# Reworking a two-helix minibinder against a DUF5753 domain protein

The target is a DUF5753 domain-containing protein from Nonomuraea.

Target sequence: MAVAVTPVQARVAFGTRARLTERLAAEKDARRAILAALFPVDPEAPAAERARVSAQARAHLRALRERGELRDSVDVLMTHAVRAELGERGWDHPWPPPPPTAPHSGRWPGSVDRAWPEVIPMRIPPELAERLQAGCVHVSMPAIVEIRALREANPGPLTPRDGAIYERYQELAAKVITPGDVLRAAVDRALATG

Starting binder: DDDDDDDDSSHYILEKAIKKAIKILIKYFLKDKKKFLKKAKKNDGSDDDDSDEKELISLIRRYGRAFLLVFKSVFEKFEKQ

The predicted pose of the binder on its target:
């Protein structure tokens, strides 16, 4: 099986890393109990036998993780949470190619700059990362196009002093869903299952 | 004449694996419960009893799921004889 993964980061609220650690603790203890009970280490056994038992243990844990029964790392937990989040949104499918004008990395038009003091790095399957990005683009592009037109017609920063134009910008900005927004929702989902 | 019974050997190994897994999980659950109770005592005089109850229920739920996973894993391993 290919080991390809895509690194992504969720920017999240203060205290989120600690809550994830607590969420994972029972999963890691279950892993330890399984290994101790089913794959005990015999230091007196020949090296080839120890290697065989280790390979069996790794295969067993891999199967549990693939079935979603053991979620003992941020990567595994978040892979399942992101997939469930995309599934609920109807986004867990192949998408048409994004238009050339789609935003890439960095700040998306209309996104609100809110301080998110913690970073949760994770590695998820490439097709899942692609669907996350494509879903956000597909849903947000109509609003992004209007935001770009509005800003071109109204050069300079928009402030509440601009009245109806500013209110229209706010309305459009609320329709923009970034990958960060979805990843934060997925983190909330992961924490709610524990 | 039938002193070497494969069924007895398999049953003993399964029972031993289950006992070991339960012992380990109970140890960790009690450790986490002890940490929770210490934390709750430090917050004595706090009005946040509802939050403490929710945290305890969450802890119990997480280890309940862990026990079920461990039982399933052990039985799957030995069901194939």
């Amino acid at each position: 099986m290919a080991v390809a993964v895509t690194p992504v980061q969720a920017r999240v609220a203060f205290g989120t890393r600690a809550r994830l650690t607590e969420r994972l603790a029972a999963e890691k203890d279950a892993r330890r109990a399984i290994l101790a009970a089913l794959f005990p280490v015999d230091p007196e056994a020949p090296a080839a036998e120890r290697a065989r038992v280790s390979a069996q243990a790794r295969a067993h844990l891999r199967a549990l993780r693939e079935r979603g029964e053991l979620r003992d790392s941020v990567d595994v937990l978040m892979t399942h949470a992101v997939r469930a989040e995309l599934g609920e949104r109807g986004w867990d499918h192949p998408w048409p190619p994004p238009p050339p004008t789609a935003p890439h990395s960095g700040r998306w038009p209309g996104s609100v700059d809110r301080a998110w003091p913690e970073v949760i790095p994770m590695r998820i399957p490439p097709e899942l990362a692609e669907r996350l990005q494509a879903g956000c683009v597909h849903v947000s592009m109509p609003a992004i196009v209007e935001i770009r037109a509005l800003r071109e017609a109204n050069p300079g920063p928009l402030t509440p002093r601009d009245g109806a134009i500013y209110e229209r910008y706010q309305e459009l900005a609320a329709k923009v869903i970034t990958p960060g927004d979805v990843l934060r929702a997925a983190v909330d989902r992961a924490l709610a299952t524990g | 004449d039938d002193d070497d019974d494969d069924d007895d050997s398999s049953h003993y190994i399964l029972e031993k694996a289950i006992k070991k897994a339960i012992k380990i999980l109970i140890k960790y659950f009690l450790k986490d419960k002890k940490k929770f109770l210490k934390k709750a005592k430090k917050n004595d005089g706090s009005d946040d009893d509802d939050s403490d109850e929710k945290e305890l229920i969450s802890l119990i739920r997480r280890y309940g799921r862990a026990f079920l996973l461990v039982f399933k894993s052990v039985f799957e391993k030995f069901e194939k004889q």

Every structure, contact and binding effect described here is a computed prediction, and none has been measured.

1. Is A66M predicted to make a better binder than the starting design, the first incumbent? Ala66 sits on the binder's second helix, just grazing the target's Ala26 and Ala30. No, the mutant is predicted to be worse. Met66 does pack against both alanines, but contacts shift elsewhere: binder Arg65 swaps its hydrogen bond to the backbone of target Thr193 for a salt bridge with Glu27. The longer side chain may simply be too big for this spot.

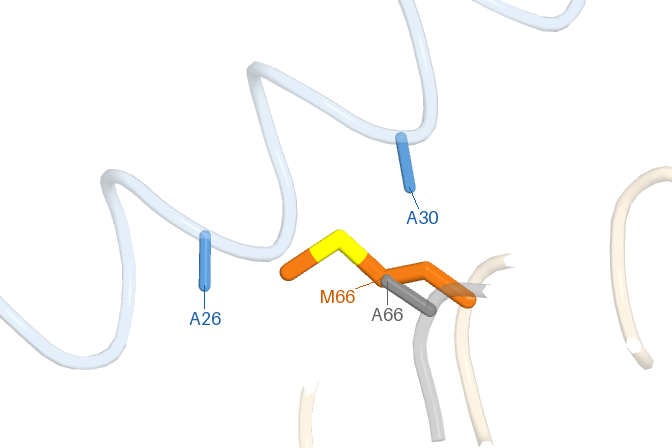
A66M beside target residues Ala26 and Ala30, with the old side chain in gray, the new one in orange and the target in blue. The close-ups each come from a single predicted structure, whose polar contacts are dashed; the text follows the consensus of the predictions, so the two can differ.

2. Does R65P increase, decrease or leave unchanged the binding to the target? In the incumbent, still the starting design, Arg65 on helix 2 hydrogen-bonds to the backbone of target Thr193. Decreased, by a large predicted margin. The model can't place Pro65 with confidence. Proline disrupts helices, and this one falls in the middle of the helix that carries much of the interface, which is the likely reason.

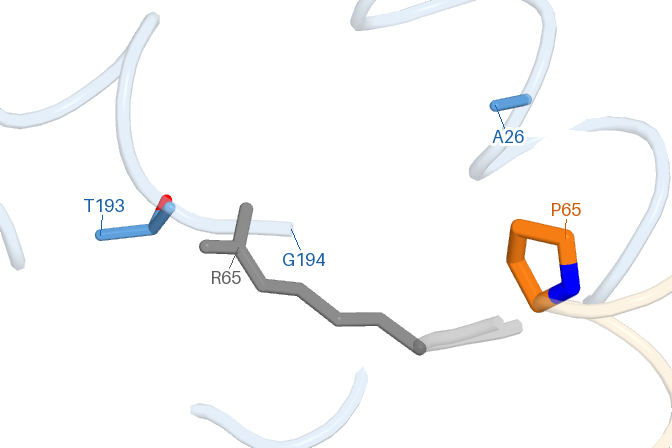
R65P near target residues Ala26, Thr193 and Gly194.

3. How would Y63W change the binder's engagement with the target? Tyr63, on helix 2, packs on the target's Ala26 and Asp29 and also hydrogen-bonds to Asp29. The edit is predicted to weaken engagement. Trp63 has no reliable modelled position, so its contacts can't be read. Tryptophan is bulkier than tyrosine and lacks its hydroxyl, and either difference could explain the loss.

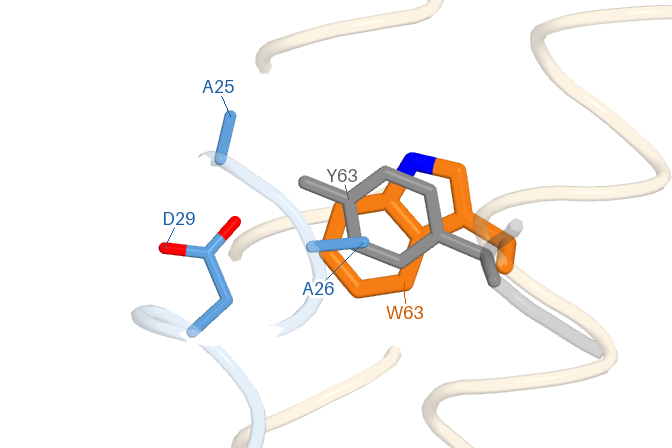
Y63W near target residues Ala25, Ala26 and Asp29.

4. Does the R65N mutant gain or lose affinity for the target? The edit returns to Arg65 and its hydrogen bond to the backbone of Thr193, this time with a short, neutral side chain. Neither: predicted affinity is about the same, and the incumbent stays. Asn65 makes no lasting contact with the target. That suggests the bond to Thr193 contributes little in this design.

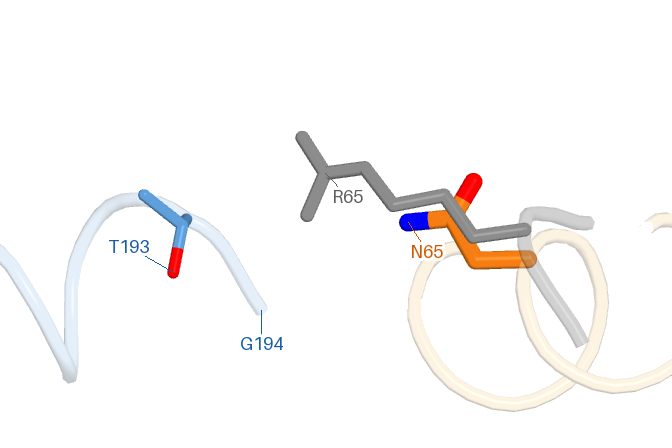
R65N near target residues Thr193 and Gly194.

5. Does R62Y raise binding? Arg62 lies on helix 2, where it packs on Gly194 in the target's C-terminal tail. It does, according to the prediction, and this mutant becomes the new incumbent. Tyr62 packs on the target's Glu22 and Arg23 and hydrogen-bonds to the backbone of Leu191. Its neighbors move too, with binder Arg61 also bonding to the Leu191 backbone and Arg65 forming a salt bridge with Glu27. An aromatic ring probably covers more of this surface than arginine did.

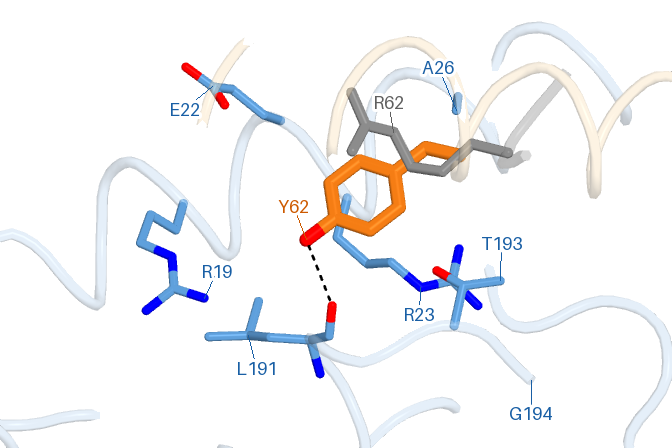
R62Y among target residues Glu22, Arg23, Leu191 and Gly194.

6. True or false: the R61E mutant would outperform the incumbent in binding the target. The incumbent now carries Tyr62, and the Arg61 beside it hydrogen-bonds to the backbone of target Leu191. False; it is predicted to underperform badly. Glu61 has no trustworthy modelled position. The edit turns a positive charge into a negative one and puts that hydrogen bond at risk, but the contacts alone don't account for so large a drop.

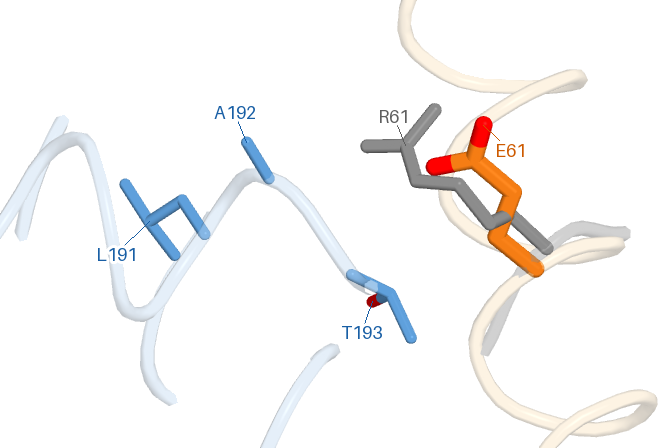
R61E laid onto the earlier design's pose, near target residues Leu191, Ala192 and Thr193.

7. Is the mutant carrying both A21Y and V74D predicted to be the better binder? Ala21, on helix 1, sits close to the target's Ala33 and Ala37, while Val74, on helix 2, packs on Leu38. No, it is predicted to be far worse. Neither new side chain can be placed with confidence. One edit adds bulk beside small alanines and the other puts a negative charge against a greasy leucine. Either could do harm, and the pair can't be separated.

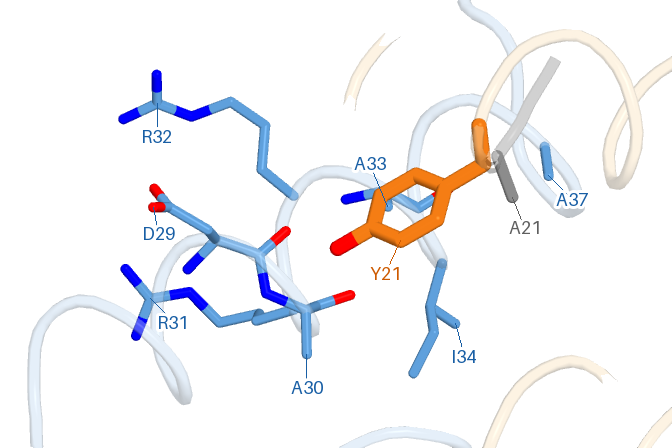
A21Y laid onto the earlier design's pose, near target residues Asp29, Ala33 and Ala37.

8. Do R65Q and K77S, made together, increase, decrease or leave unchanged the binding? In the incumbent, Arg65 has a salt bridge with target Glu27 and a hydrogen bond to the backbone of Glu69, though it also sits near the like-charged Arg23 and Arg71. Lys77, further along helix 2, packs on Leu38. Decreased, and by a wide predicted margin. Neither replacement has a dependable modelled position. Glutamine gives up the charge and serine gives up most of the side chain, but the blame can't be divided between them.

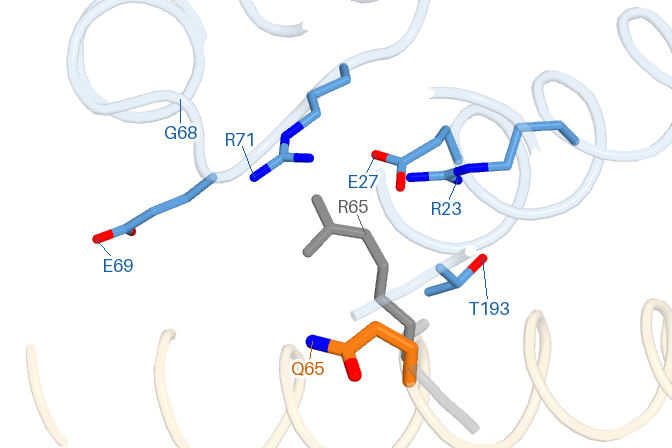
R65Q laid onto the earlier design's pose, near target residues Arg23, Glu27, Glu69 and Arg71.

9. How would V70I change the binder's engagement with the target? Val70 is on the inner face of helix 2, packed on the target's Ala30 and Ile34. The edit is predicted to weaken engagement. Ile70 only brushes Ala33 and Ile34, and binder Lys72 loses its salt bridge with target Glu69. The site seems too snug for even one more carbon.

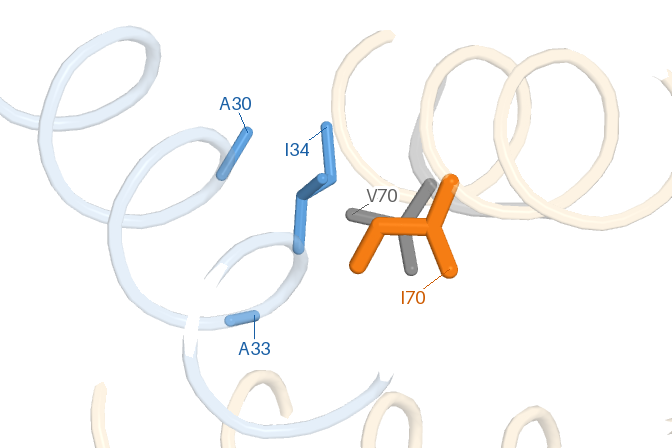
V70I near target residues Ala30, Ala33 and Ile34.

10. Does the K77Y mutant gain or lose affinity? Lys77 lies near the end of helix 2 and packs on the target's Leu38. It gains affinity in the prediction and becomes the incumbent. Tyr77 keeps Leu38 and adds Phe39 and His60, while binder Phe78 now reaches Leu38 as well. Binder Glu76 loses its salt bridge with Arg67, evidently a tolerable cost. An aromatic ring suits this largely nonpolar and aromatic patch better than a charged lysine, which probably explains the gain.

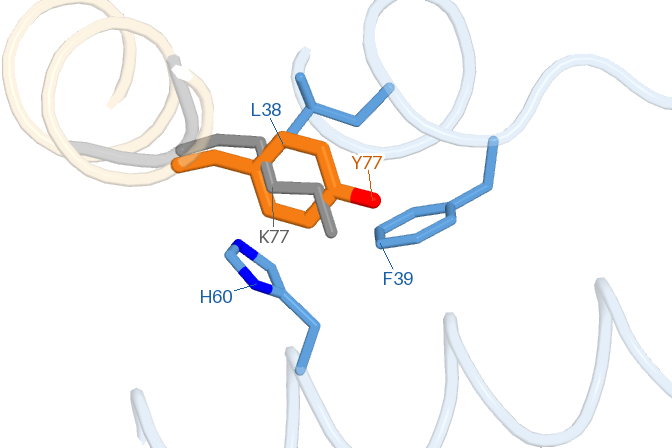
K77Y against target residues Leu38, Phe39 and His60.

11. Does R61E raise binding now that the incumbent carries both Tyr62 and Tyr77? In this model Arg61 packs on target Gly194. It doesn't; predicted binding is flat, and the incumbent stays. Glu61 finds no stable contact, and Arg65 loses both its salt bridge with Glu27 and its hydrogen bond to the backbone of Glu69. The same edit looked very damaging before Tyr77 was present, and the contacts don't explain the difference.

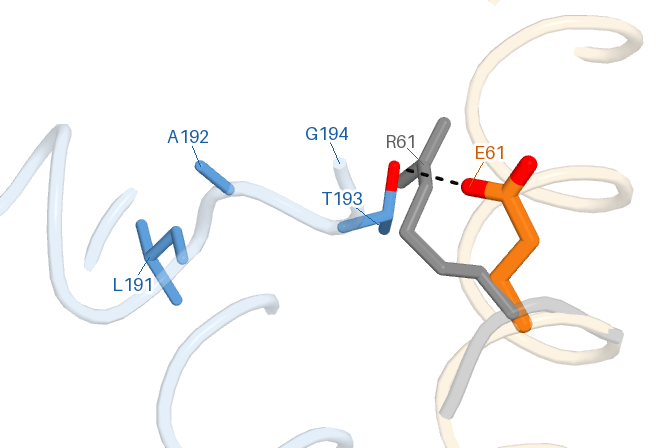
R61E in the Tyr77 background, near target residues Leu191, Ala192, Thr193 and Gly194.

12. True or false: the K35R mutant would outperform the incumbent. Lys35 is toward the far end of helix 1 and has no lasting contact with the target. False; the two are predicted to tie. Arg35 doesn't touch the target either. The edit keeps the positive charge at a position away from the interface, so little was likely to change.

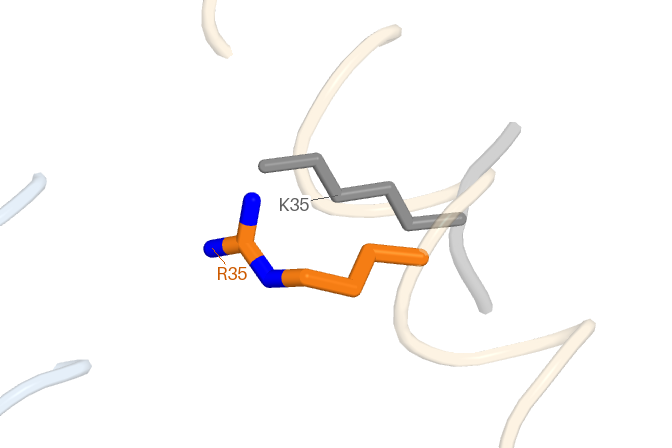
K35R, with no target residue close enough to be drawn.

13. Is K80R predicted to make the better binder? Lys80, close to the binder's C-terminus, sits near target Arg67, which has the same charge. No, the mutant is predicted to be comparable. Arg80 stays in the same mildly unfavorable company. Binder Glu76 regains a salt bridge with Arg67, but without a visible benefit. Swapping one positive side chain for another probably leaves the local balance as it was.

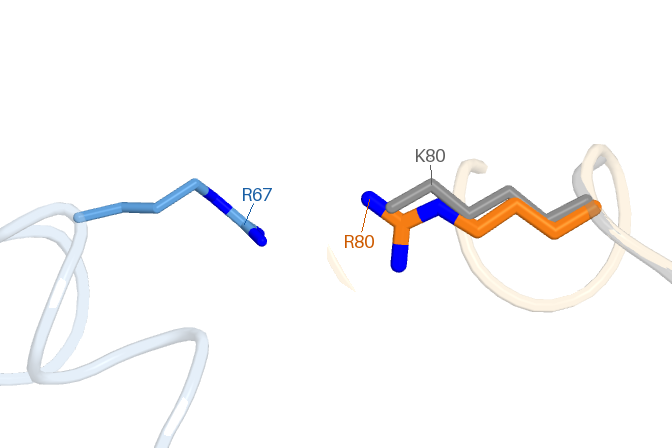
K80R near target residue Arg67.

14. Does Y62F increase, decrease or leave unchanged the binding? Tyr62 packs on the target's Glu22 and Arg23 and hydrogen-bonds to the backbone of Leu191. This edit removes only its hydroxyl. Unchanged, by prediction, so Tyr62 stays. Phe62 loses the hydrogen bond but still packs on Glu22 and Arg23, and on Leu191 too. The ring therefore seems to matter more here than the hydroxyl.

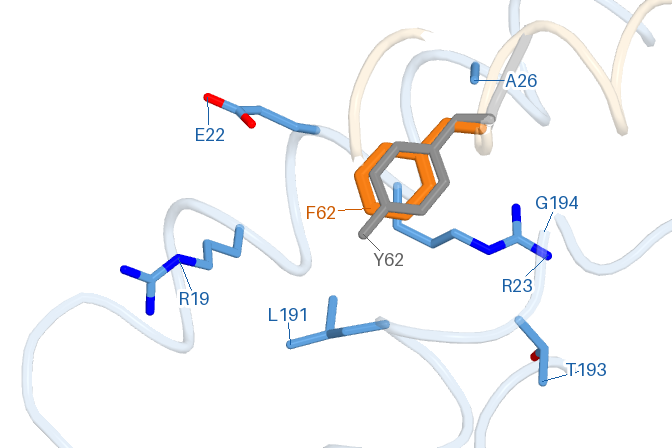
Y62F among target residues Glu22, Arg23 and Leu191.

15. How would Y28A and L69V together change engagement with the target? Tyr28, on helix 1, packs on the target's Asp29 and Arg32. Leu69, on helix 2, packs on the target's Glu69 and Leu70. The pair is predicted to strengthen engagement, and this mutant is the new incumbent. Ala28 still touches Asp29 and Val69 still touches Glu69, while binder Lys72 packs on Glu69 and Glu76 has a salt bridge with Arg67. Trimming bulk may let the helices settle better, but neither edit can claim the gain alone.

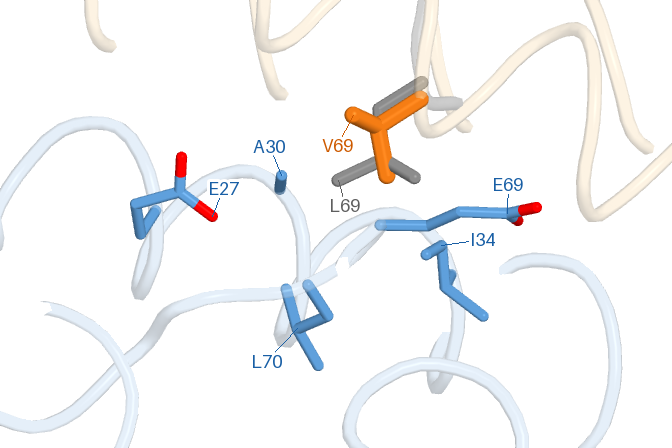
L69V near target residues Glu27, Ala30, Ile34, Glu69 and Leu70.

16. Does the Y63V mutant gain or lose affinity? Tyr63 still packs on the target's Ala26 and Asp29 and hydrogen-bonds to Asp29. It loses affinity, and the predicted loss is large. Val63 makes no stable contact with the target. Valine has neither the ring nor the hydroxyl, so both kinds of contact go at once.

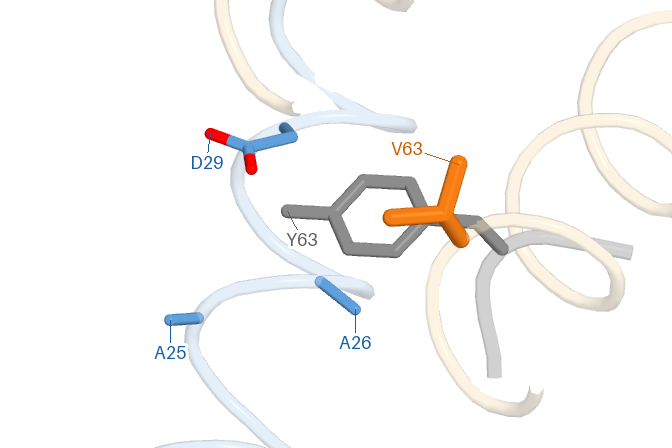
Y63V near target residues Ala25, Ala26 and Asp29.

17. Do R61E and V70A together raise binding? In the incumbent, Arg61 hydrogen-bonds to the backbones of target Leu191 and Ala192 and packs on Ala192 and Gly194. Val70 packs on Ala30, Ala33 and Ile34. They don't; predicted binding is flat. Glu61 just grazes Thr193, and Ala70 keeps only Ile34. Why so much lost contact costs so little is unclear, and one edit could be offsetting the other.

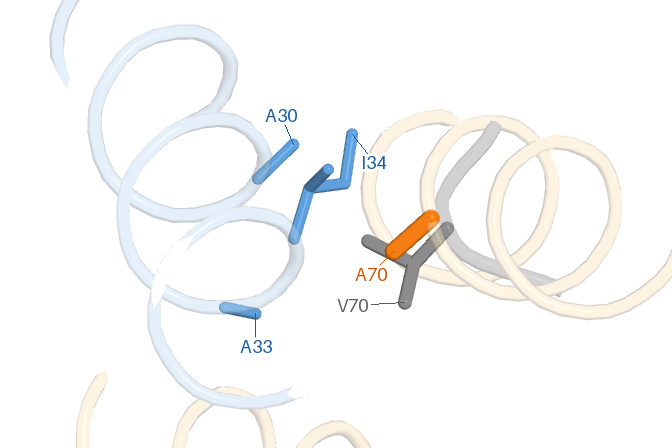
V70A near target residues Ala30, Ala33 and Ile34.

The best design overall is therefore the Y28A and L69V mutant, which also carries R62Y and K77Y. It is predicted to bind far better than the starting design.

Final binder: DDDDDDDDSSHYILEKAIKKAIKILIKAFLKDKKKFLKKAKKNDGSDDDDSDEKELISLIRYYGRAFLVVFKSVFEYFEKQ

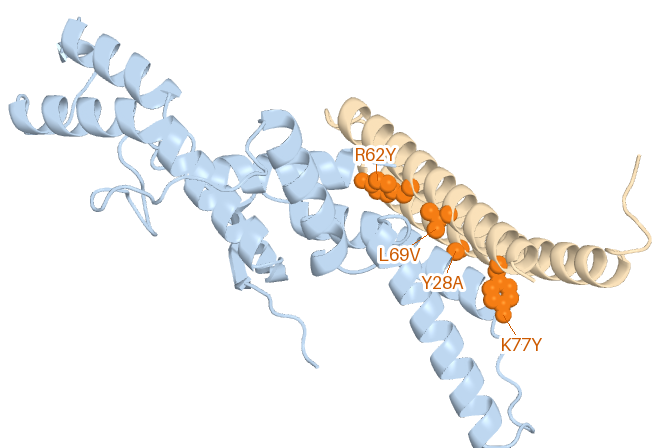
The whole final complex, with the target in pale blue, the binder in pale orange and the side chains that differ from the start as orange spheres.

## What this target wants from a binder

The predictions favor a second helix with aromatic side chains at three positions. Position 63 wants tyrosine itself, beside Ala26 and Asp29, since both tryptophan and valine do worse. Position 62 wants a ring over Glu22 and Arg23, and tyrosine and phenylalanine serve equally well. Position 77 favors tyrosine over lysine, against Leu38, Phe39 and His60.

Between these, the helix should stay slim where it meets the target's alanines. Alanine beats methionine at 66, and valine beats isoleucine at 70. Smaller side chains at 28 and 69 help as a pair, though their separate shares are unknown.

Position 65 should avoid proline. Arginine there has useful partners, but asparagine tied with it in the starting design, and glutamine was tried only alongside K77S. Arginine is the safer choice at 61, because glutamate ranged from very harmful to neutral depending on the background. Adding bulk at 21 together with a negative charge at 74 is also best avoided. Lysine and arginine look interchangeable at 35 and 80, so changes there offer little.